# Stepwise mutation of an antibody Fv against a DUF1508 domain-containing protein

The target is a DUF1508 domain-containing protein from Sporocytophaga; the sequence shown may be a single domain of it.

Target sequence: MEFIPKFQITFNNQFNYRLKSTTGKVILSGQGYISQEACRKGIEQVKASAPYDSRYERKNSLNNNQYYFILRSANGDSLGRSEMYYSHEAREEAIDEVSRTAPFSMVEQYADFIF

The binder is an antibody Fv with a heavy chain (HC) and a light chain (LC), each numbered sequentially.

Starting design: VH: QVQLVQSGAEVKKPGSSVKVSCKASGYTFTRYFMHWVRQAPGQGLEWIGYIIPGNGYTEYNQKFKDKATITADESTNTAYMELSSLRSEDTAVYYCARGHRSIDYWGQGTLVTVSS VL: DIQMTQSPSTLSASVGDRVTITCSASSSLRSNHWYQQKPGKAPKLLIYTTSKLESGVPARFSGSGSGTEFTLTISSLQPDDFATYYCHQTSYSPETFGQGTKVEVK

Backbone model:
Amino acid sequence: MEFIPKFQITFNNQFNYRLKSTTGKVILSGQGYISQEACRKGIEQVKASAPYDSRYERKNSLNNNQYYFILRSANGDSLGRSEMYYSHEAREEAIDEVSRTAPFSMVEQYADFIF
Amino acid sequence: QVQLVQSGAEVKKPGSSVKVSCKASGYTFTRYFMHWVRQAPGQGLEWIGYIIPGNGYTEYNQKFKDKATITADESTNTAYMELSSLRSEDTAVYYCARGHRSIDYWGQGTLVTVSS
Amino acid sequence: DIQMTQSPSTLSASVGDRVTITCSASSSLRSNHWYQQKPGKAPKLLIYTTSKLESGVPARFSGSGSGTEFTLTISSLQPDDFATYYCHQTSYSPETFGQGTKVEVK
Repeated sequence: MEFIPKFQITFNNQFNYRLKSTTGKVILSGQGYISQEACRKGIEQVKASAPYDSRYERKNSLNNNQYYFILRSANGDSLGRSEMYYSHEAREEAIDEVSRTAPFSMVEQYADFIF
Repeated sequence: QVQLVQSGAEVKKPGSSVKVSCKASGYTFTRYFMHWVRQAPGQGLEWIGYIIPGNGYTEYNQKFKDKATITADESTNTAYMELSSLRSEDTAVYYCARGHRSIDYWGQGTLVTVSS
Repeated sequence: DIQMTQSPSTLSASVGDRVTITCSASSSLRSNHWYQQKPGKAPKLLIYTTSKLESGVPARFSGSGSGTEFTLTISSLQPDDFATYYCHQTSYSPETFGQGTKVEVK
């Protein structure tokens, strides 16, 4: 089995990352960084935390029966946030996918494609 | 077929070090954690830590952070664990083991005996 | 660290018996894993993610549980099943194992 799951760094007033699965679906997004260096450090923290179920805070949106999660560092800092899901099971599958893929994902070189 | 083949048994004196090797085959080495787990004679299993071979990230049980150093060589599909400042209490069988969600394949184990 | 306490520590049983081993965690876990180990051999994965049977493991093995309580059941003990069994958690770092349950011939 070959995967090329990846972290993509983007800039829109702040640096952010998005973790993309092998299908190109975004499964975790960063929460804004003041620099590319800070964003890259955030990605390393994501890789460190992703294997541990205790680092995932499961959340619900009260009015719409929507589910999401926040990945936290060992210190409790927010590292990233998921998309919204319409079932408990879909959220858990997304957590499983982040846990399995983030530690082994490459960081796409931001500058390599700007010419 | 997944295989993890470890280096042979070692007899060491207190204060010395030992480096155990674990050669992986039958799967993509960089796509799985490589764990190290120890088992003292007659005792249960104790998790030491793991490495992500593709990027070198390590996670240690804090109990072993000053005792064990885990490395990997992607070019040879081999993981290593070095134990330093050996004491008699470090006498155990040391396993490498492949993991993803759980630990699904184990090496045969390497007995390290520390005796004066 | 999460303590995983297995019960019983030793179990005497006969071929054909239904065997139940429990694992109690010091904090709530999403799931656990079970391993079998025979003397002089490496552990072998039996059950992962609480209830999922590893490929090649006989159907007489099953797992269940949630929160702090997990069980491994062998529906009809076979001669090959006399071994030591370990539970394992990976929800927290460091990963931890139970102390083991030895299933031996009555």

The site on the target is largely helical. It offers nonpolar surface at Ala48, Pro103 and Phe104, a loop bearing Pro51 and Tyr52, and polar residues including Asp53, Ser54, Arg58, Glu92, Asp96 and Arg100.

All structures and outcomes here come from computational prediction, not from experiment. Each step is compared with the parent sequence, the best design up to that point.

## 1. HC F33Q

With HC F33Q, predicted binding is sharply reduced. Phe33 in CDR-H1 lies against target Pro51, Pro103 and Phe104, whereas the glutamine variant cannot be placed reliably on the target. A flexible, polar amide is probably a poor substitute for an aromatic ring among these nonpolar rings.

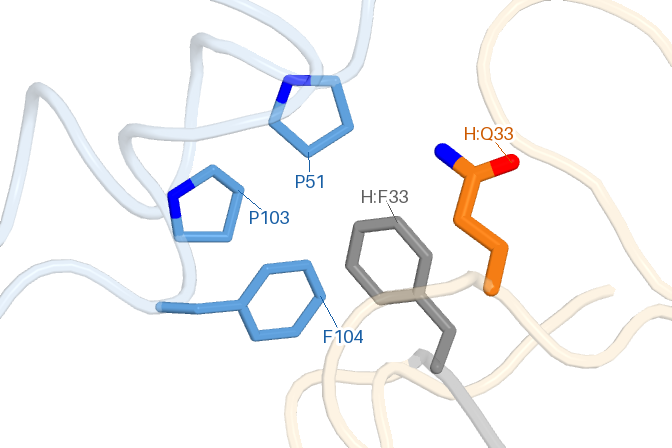
HC F33Q beside target Pro51, Pro103 and Phe104, with the old side chain in gray, the new one in orange and target residues in blue. In every panel, a dashed line is a polar contact in that particular model; the discussion ignores those that don't recur across predictions.

## 2. LC T90A and LC S91R

The CDR-L3 mutations LC T90A and LC S91R together greatly reduce predicted binding. Thr90 only grazes target Pro51, Tyr52 and Asp53, while the Ser91 backbone hydrogen-bonds to target Asp53 and Ser54. The variant has no dependable modelled arrangement. A bulky arginine may disrupt this close backbone approach, but the two mutations cannot be separated.

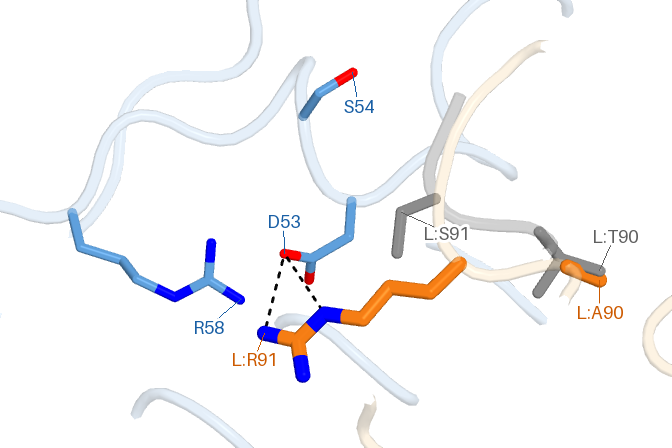
LC T90A and LC S91R with target Asp53, Ser54 and Arg58.

## 3. HC Y50K

HC Y50K leaves predicted binding much reduced. Tyr50 in CDR-H2 both rests against target Tyr52 and hydrogen-bonds to it; with lysine, the placement of the Fv becomes uncertain. Trading a broad ring for a charged chain plausibly removes a surface that supports the target loop.

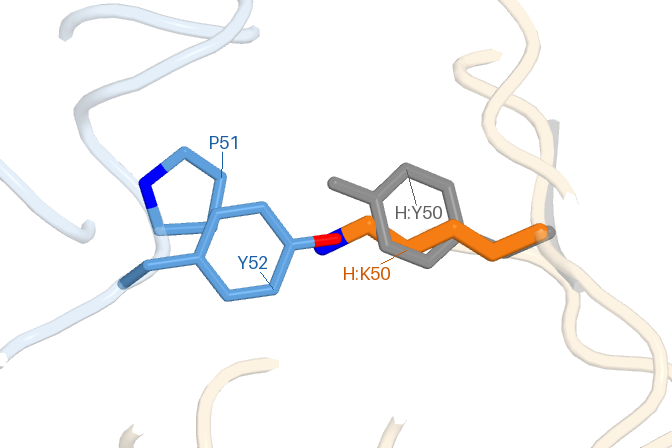
HC Y50K, overlaid on the earlier design's pose, with target Pro51 and Tyr52.

## 4. HC H100Y

Predicted binding is reduced by HC H100Y. His100 in CDR-H3 contacts target Arg100, and tyrosine keeps that contact while also reaching target Phe104. The contacts do not explain the decline, though the larger ring may fit less comfortably.

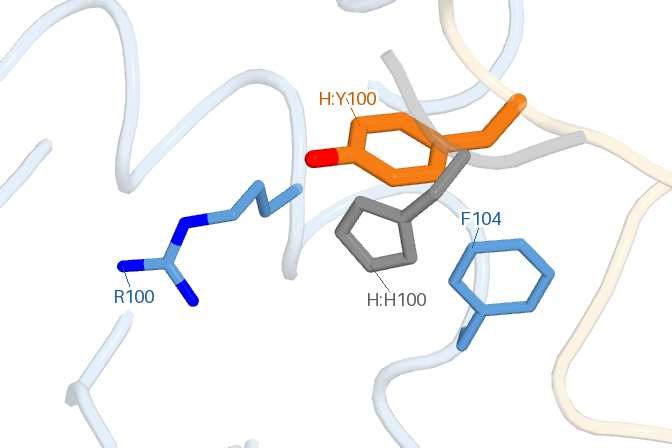
HC H100Y with target Arg100 and Phe104.

## 5. HC Y57M and LC R30K

Combining HC Y57M with LC R30K improves predicted binding. In CDR-H2, Tyr57 touches target Ala48, and the flexible Met57 covers both Ala48 and Lys47. In CDR-L1, Arg30 forms a salt bridge with target Asp53 and presses against the like-charged target Arg58. Lys30 pairs instead with target Glu92, still touching Asp53 and remaining near Arg58. HC Arg101 also gains a hydrogen bond to target Ser99.

Either the wider methionine contact or the new charge pairing could be responsible. Both mutations enter the parent sequence.

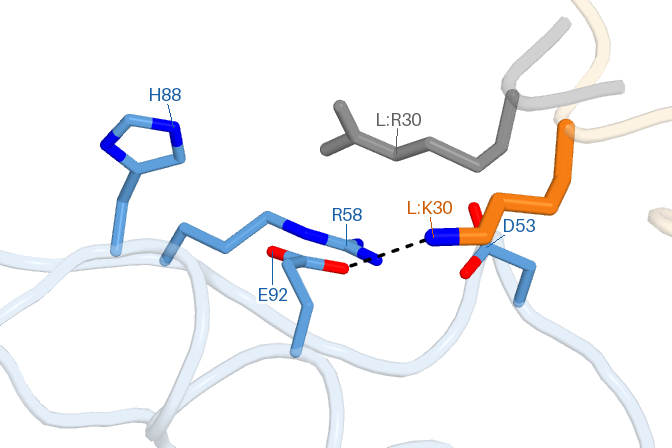
LC R30K with target Asp53, Arg58, His88 and Glu92.

## 6. HC R31S

After HC R31S, predicted binding is essentially unchanged. Arginine and serine alike only brush target Phe104 from CDR-H1, suggesting that the long charged side chain contributes little. Elsewhere, HC Arg101 comes close to the like-charged target Arg100. The mutation is not kept.

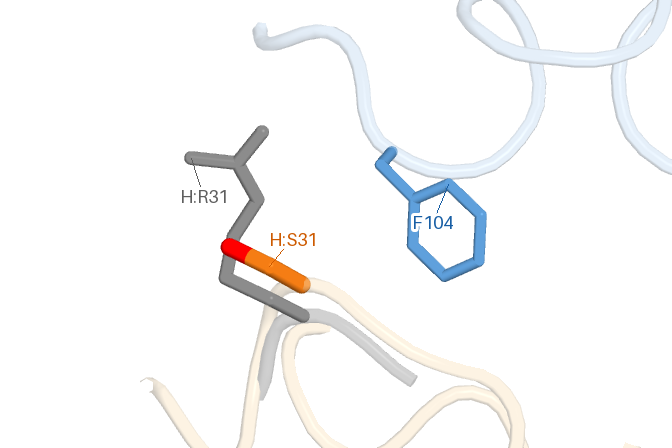
HC R31S near target Phe104.

## 7. HC I52V

HC I52V improves predicted binding. Ile52 in CDR-H2 contacts target Pro103 and Phe104, while valine, one carbon smaller, contacts only Phe104. Nearby HC Asn55 recovers a hydrogen bond to the Pro103 backbone seen in the starting design, so the smaller side chain may let the loop settle better. HC Arg101 loses its bond to target Ser99 and approaches target Arg100. Val52 joins the parent sequence.

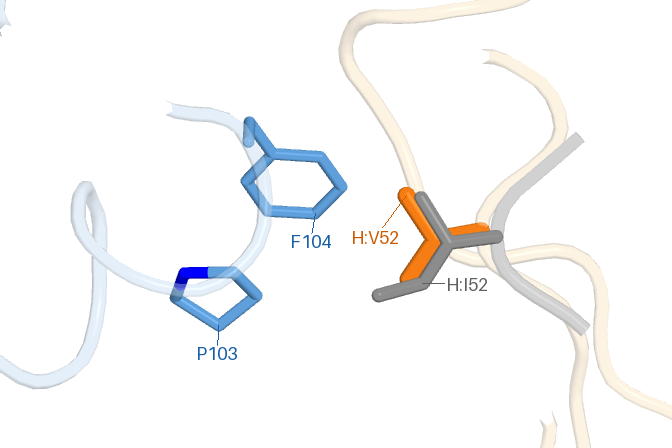
HC I52V with target Pro103 and Phe104.

## 8. HC Y50E and LC Y92Q

When HC Y50E is paired with LC Y92Q, predicted binding is strongly reduced. Glu50 preserves the hydrogen bond to target Tyr52, and Gln92 in CDR-L3 touches target Ser54 as tyrosine does. The surroundings, however, rearrange. HC His100 leaves target Arg100, and HC Arg101 exchanges its salt bridge with target Asp96 for hydrogen bonds to target Ser99 and the Pro51 backbone. HC Glu59 gains a salt bridge with target Arg55.

Together with step 3, this suggests that HC position 50 needs its ring, although LC Y92Q may share the cost.

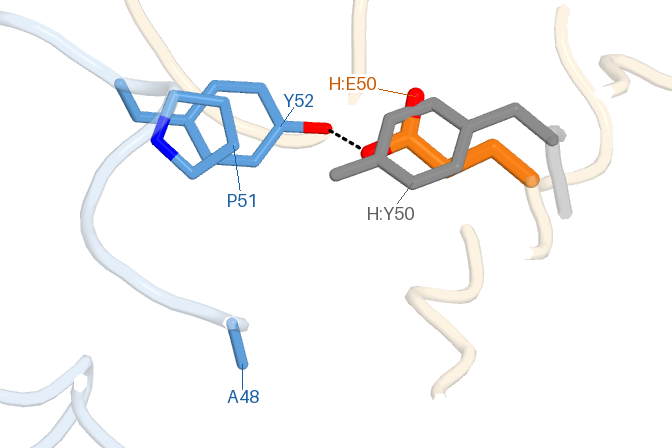
HC Y50E with target Ala48, Pro51 and Tyr52.

## 9. HC I103L

Predicted binding stays about the same with HC I103L. Neither isomer at this CDR-H3 position makes a lasting target contact. The hydrogen bond from HC Tyr50 to target Tyr52 drops out, and HC His100 and Arg101 draw away from target Arg100, with no evident net effect. Ile103 is retained.

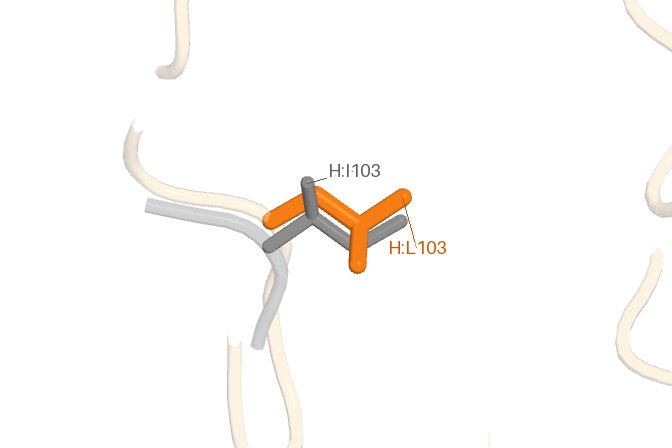
HC I103L, with no target residue close enough to be drawn.

## 10. HC T30V

HC T30V likewise leaves predicted binding unchanged. Valine resembles threonine in shape but has a methyl in place of the hydroxyl. Both barely reach target Phe104 from CDR-H1, so the extra nonpolar surface probably has little to cover. The parent sequence keeps Thr30.

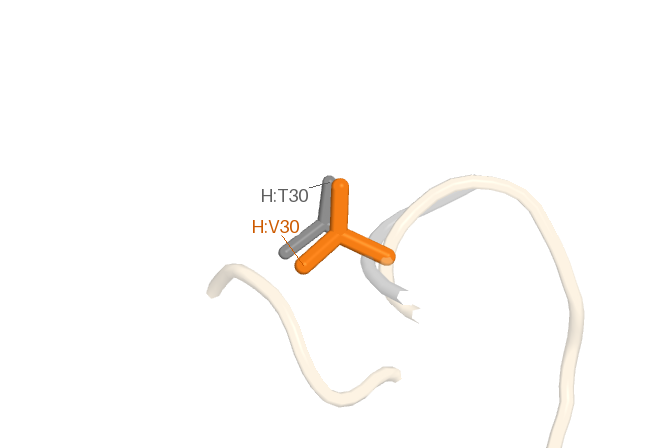
HC T30V, with no target residue near enough to show.

## 11. HC Y32L and HC R101Y

Introducing HC Y32L and HC R101Y reduces predicted binding. Position 32 in CDR-H1 skims target Phe104 before and after. In CDR-H3, Arg101 forms a salt bridge with target Asp96 and lies against target Arg100, whereas Tyr101 hydrogen-bonds to the Asp96 side chain and backbone and contacts Asp96, Ser99 and Arg100. HC Met57 gains contact with target Pro103, and HC Tyr50 loses its bond to target Tyr52.

The added contacts, and relief of the repulsion between arginines, bring no net gain. The lost charge pair may matter, but so may the lost ring at position 32.

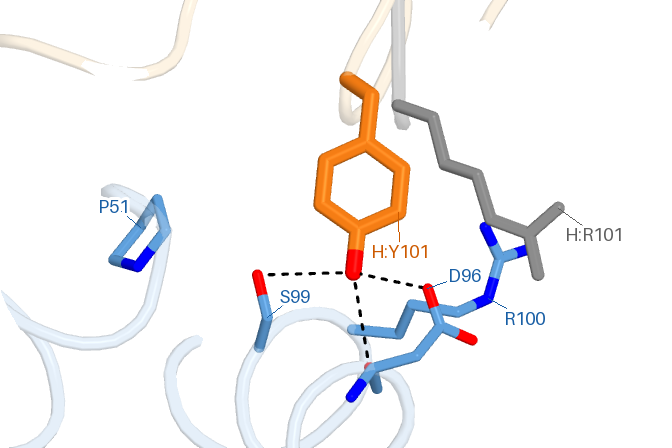
HC R101Y with target Pro51, Asp96, Ser99 and Arg100.

## 12. HC E59D

With HC E59D, predicted binding is improved. Glu59 in CDR-H2 simply rests on target Tyr52; aspartate keeps this contact and adds a hydrogen bond. HC Tyr50 also regains its packing against Tyr52. The charge is the same, so the shorter side chain probably positions its carboxylate better. Asp59 is carried forward.

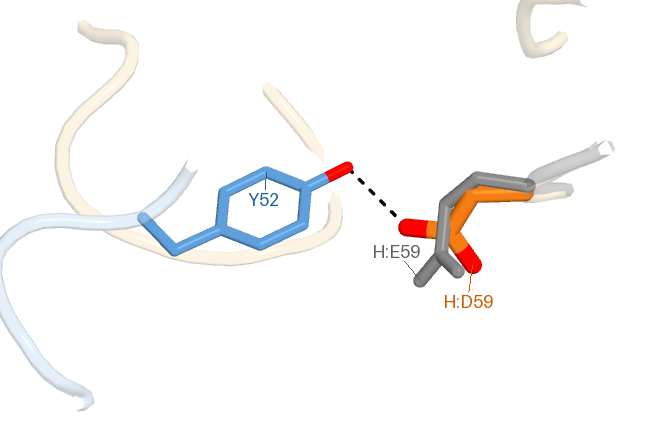
HC E59D with target Tyr52.

## 13. LC T90S

LC T90S produces no clear change in predicted binding. Threonine grazes target Pro51, Tyr52 and Asp53, and serine only the first two. The salt bridge between HC Arg101 and target Asp96 disappears without apparent penalty, which cautions against attributing steps 8 and 11 to that pair alone. Thr90 stays.

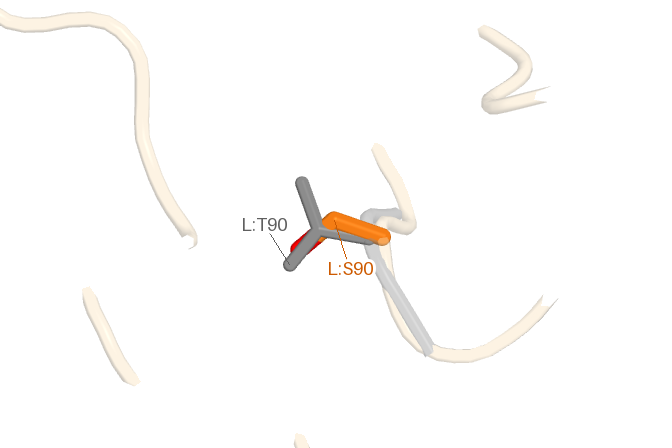
LC T90S, with no target residue within drawing range.

## 14. HC D59Q

Predicted binding is reduced with HC D59Q. Asp59 contacts and hydrogen-bonds to target Tyr52, whereas the longer, neutral glutamine only brushes Tyr52 and Ala48. HC Tyr50 also loses both its bond and its packing with Tyr52, suggesting that the two binder residues engage this ring jointly.

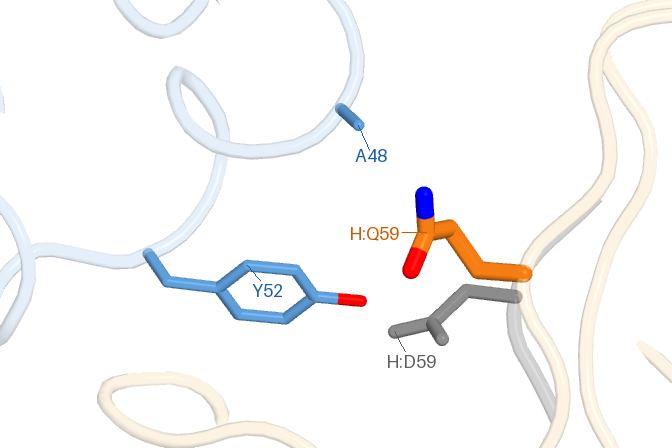
HC D59Q with target Ala48 and Tyr52.

## 15. HC Y32F

For HC Y32F, predicted binding is about unchanged. Either ring makes only marginal contact with target Phe104, so the hydroxyl appears dispensable. Because the ring is preserved, this does not resolve the role of leucine in step 11. Tyr32 remains.

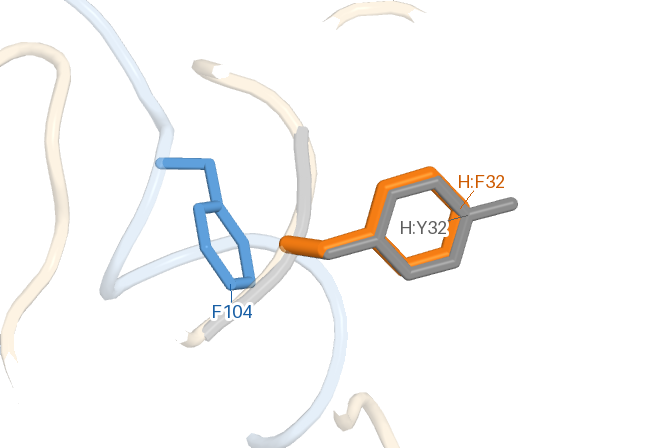
HC Y32F near target Phe104.

## 16. LC S91D

LC S91D leaves predicted binding effectively unchanged. Aspartate maintains serine's backbone hydrogen bonds to target Asp53 and Ser54. It adds contact with Asp53 but brings two negative charges together, and these effects may offset each other. HC Asp59 loses its packing on target Tyr52. The mutation is not adopted.

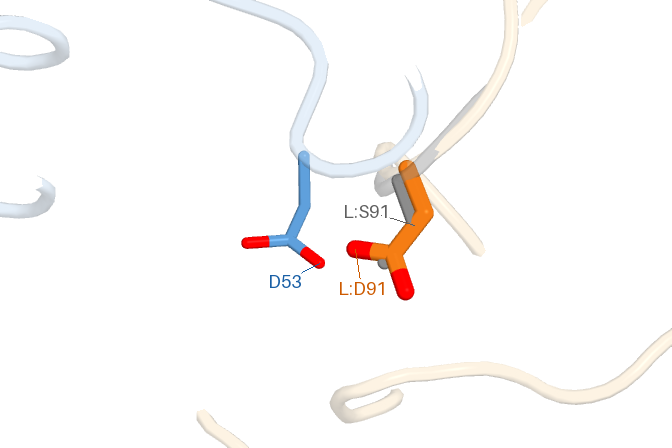
LC S91D with target Asp53.

## 17. HC R31Y and HC D59E

Together, HC R31Y and HC D59E reduce predicted binding. Tyr31, like arginine, scarcely touches target Phe104. Glu59 contacts target Tyr52 without aspartate's hydrogen bond, and HC Tyr50 no longer packs against that ring. This reverses step 12, making position 59 the likelier cause, though Tyr31 is not tested alone.

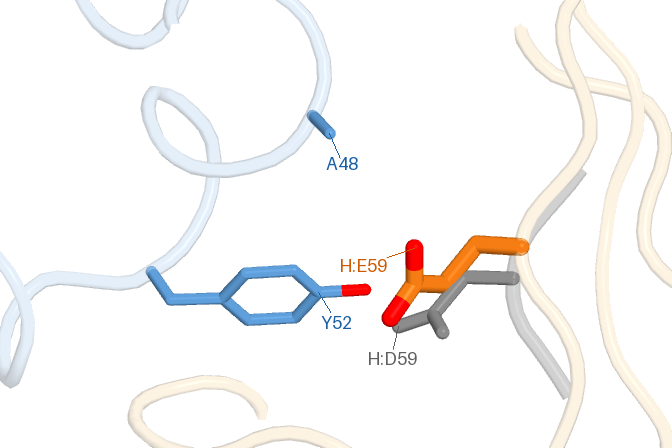
HC D59E with target Ala48 and Tyr52.

## 18. LC S91G

Predicted binding is largely unchanged by LC S91G. The backbone hydrogen bonds to target Asp53 and Ser54 survive removal of the side chain, although HC Asp59 loses its packing on target Tyr52. With serine, aspartate and glycine all tolerated, this position appears to act mainly through its backbone. Ser91 is retained.

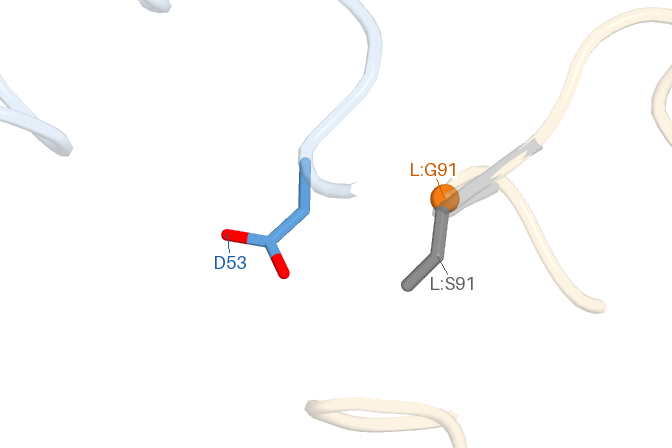
LC S91G with target Asp53.

## The resulting design

The best design is that of step 12, carrying HC I52V, HC Y57M, HC E59D and LC R30K. Its predicted binding is greatly improved over the start, and its interface is modelled with confidence.

Final design: VH: QVQLVQSGAEVKKPGSSVKVSCKASGYTFTRYFMHWVRQAPGQGLEWIGYIVPGNGMTDYNQKFKDKATITADESTNTAYMELSSLRSEDTAVYYCARGHRSIDYWGQGTLVTVSS VL: DIQMTQSPSTLSASVGDRVTITCSASSSLKSNHWYQQKPGKAPKLLIYTTSKLESGVPARFSGSGSGTEFTLTISSLQPDDFATYYCHQTSYSPETFGQGTKVEVK

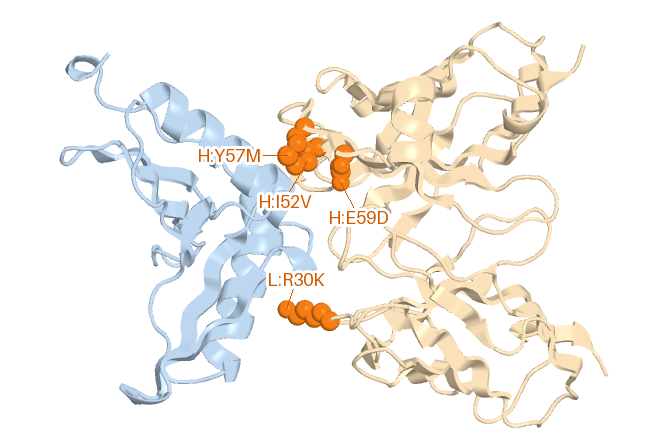
The whole final complex, with the target in pale blue, the binder in pale orange and side chains that differ from the start as orange spheres.

## What the target wants from a binder

The predictions favor aromatic residues at two central positions: HC Phe33 against target Pro51, Pro103 and Phe104, and HC Tyr50 against target Tyr52. Beside them, they favor compact side chains. HC Val52 covers Phe104 while HC Asn55 bonds to the Pro103 backbone, and HC Asp59 bonds to Tyr52, where longer glutamate and glutamine fare worse.

HC Met57 over target Lys47 and Ala48, and LC Lys30 opposite target Glu92, are favored as a pair. In CDR-H3, the predictions support keeping His100, which contacts target Phe104 in the final model, and, less certainly, Arg101 opposite target Asp96. LC position 91 suits a small residue whose backbone can meet target Asp53 and Ser54, followed by Tyr92 on Ser54 and Ser93 on Tyr52.

The predictions disfavor replacing the central rings with polar or charged chains, enlarging HC His100 to tyrosine, and combining LC Ala90 with Arg91. Single substitutions tested at HC positions 30, 31, 32 and 103 and LC position 90 make little predicted difference, and additional contacts alone are no assurance of better predicted binding.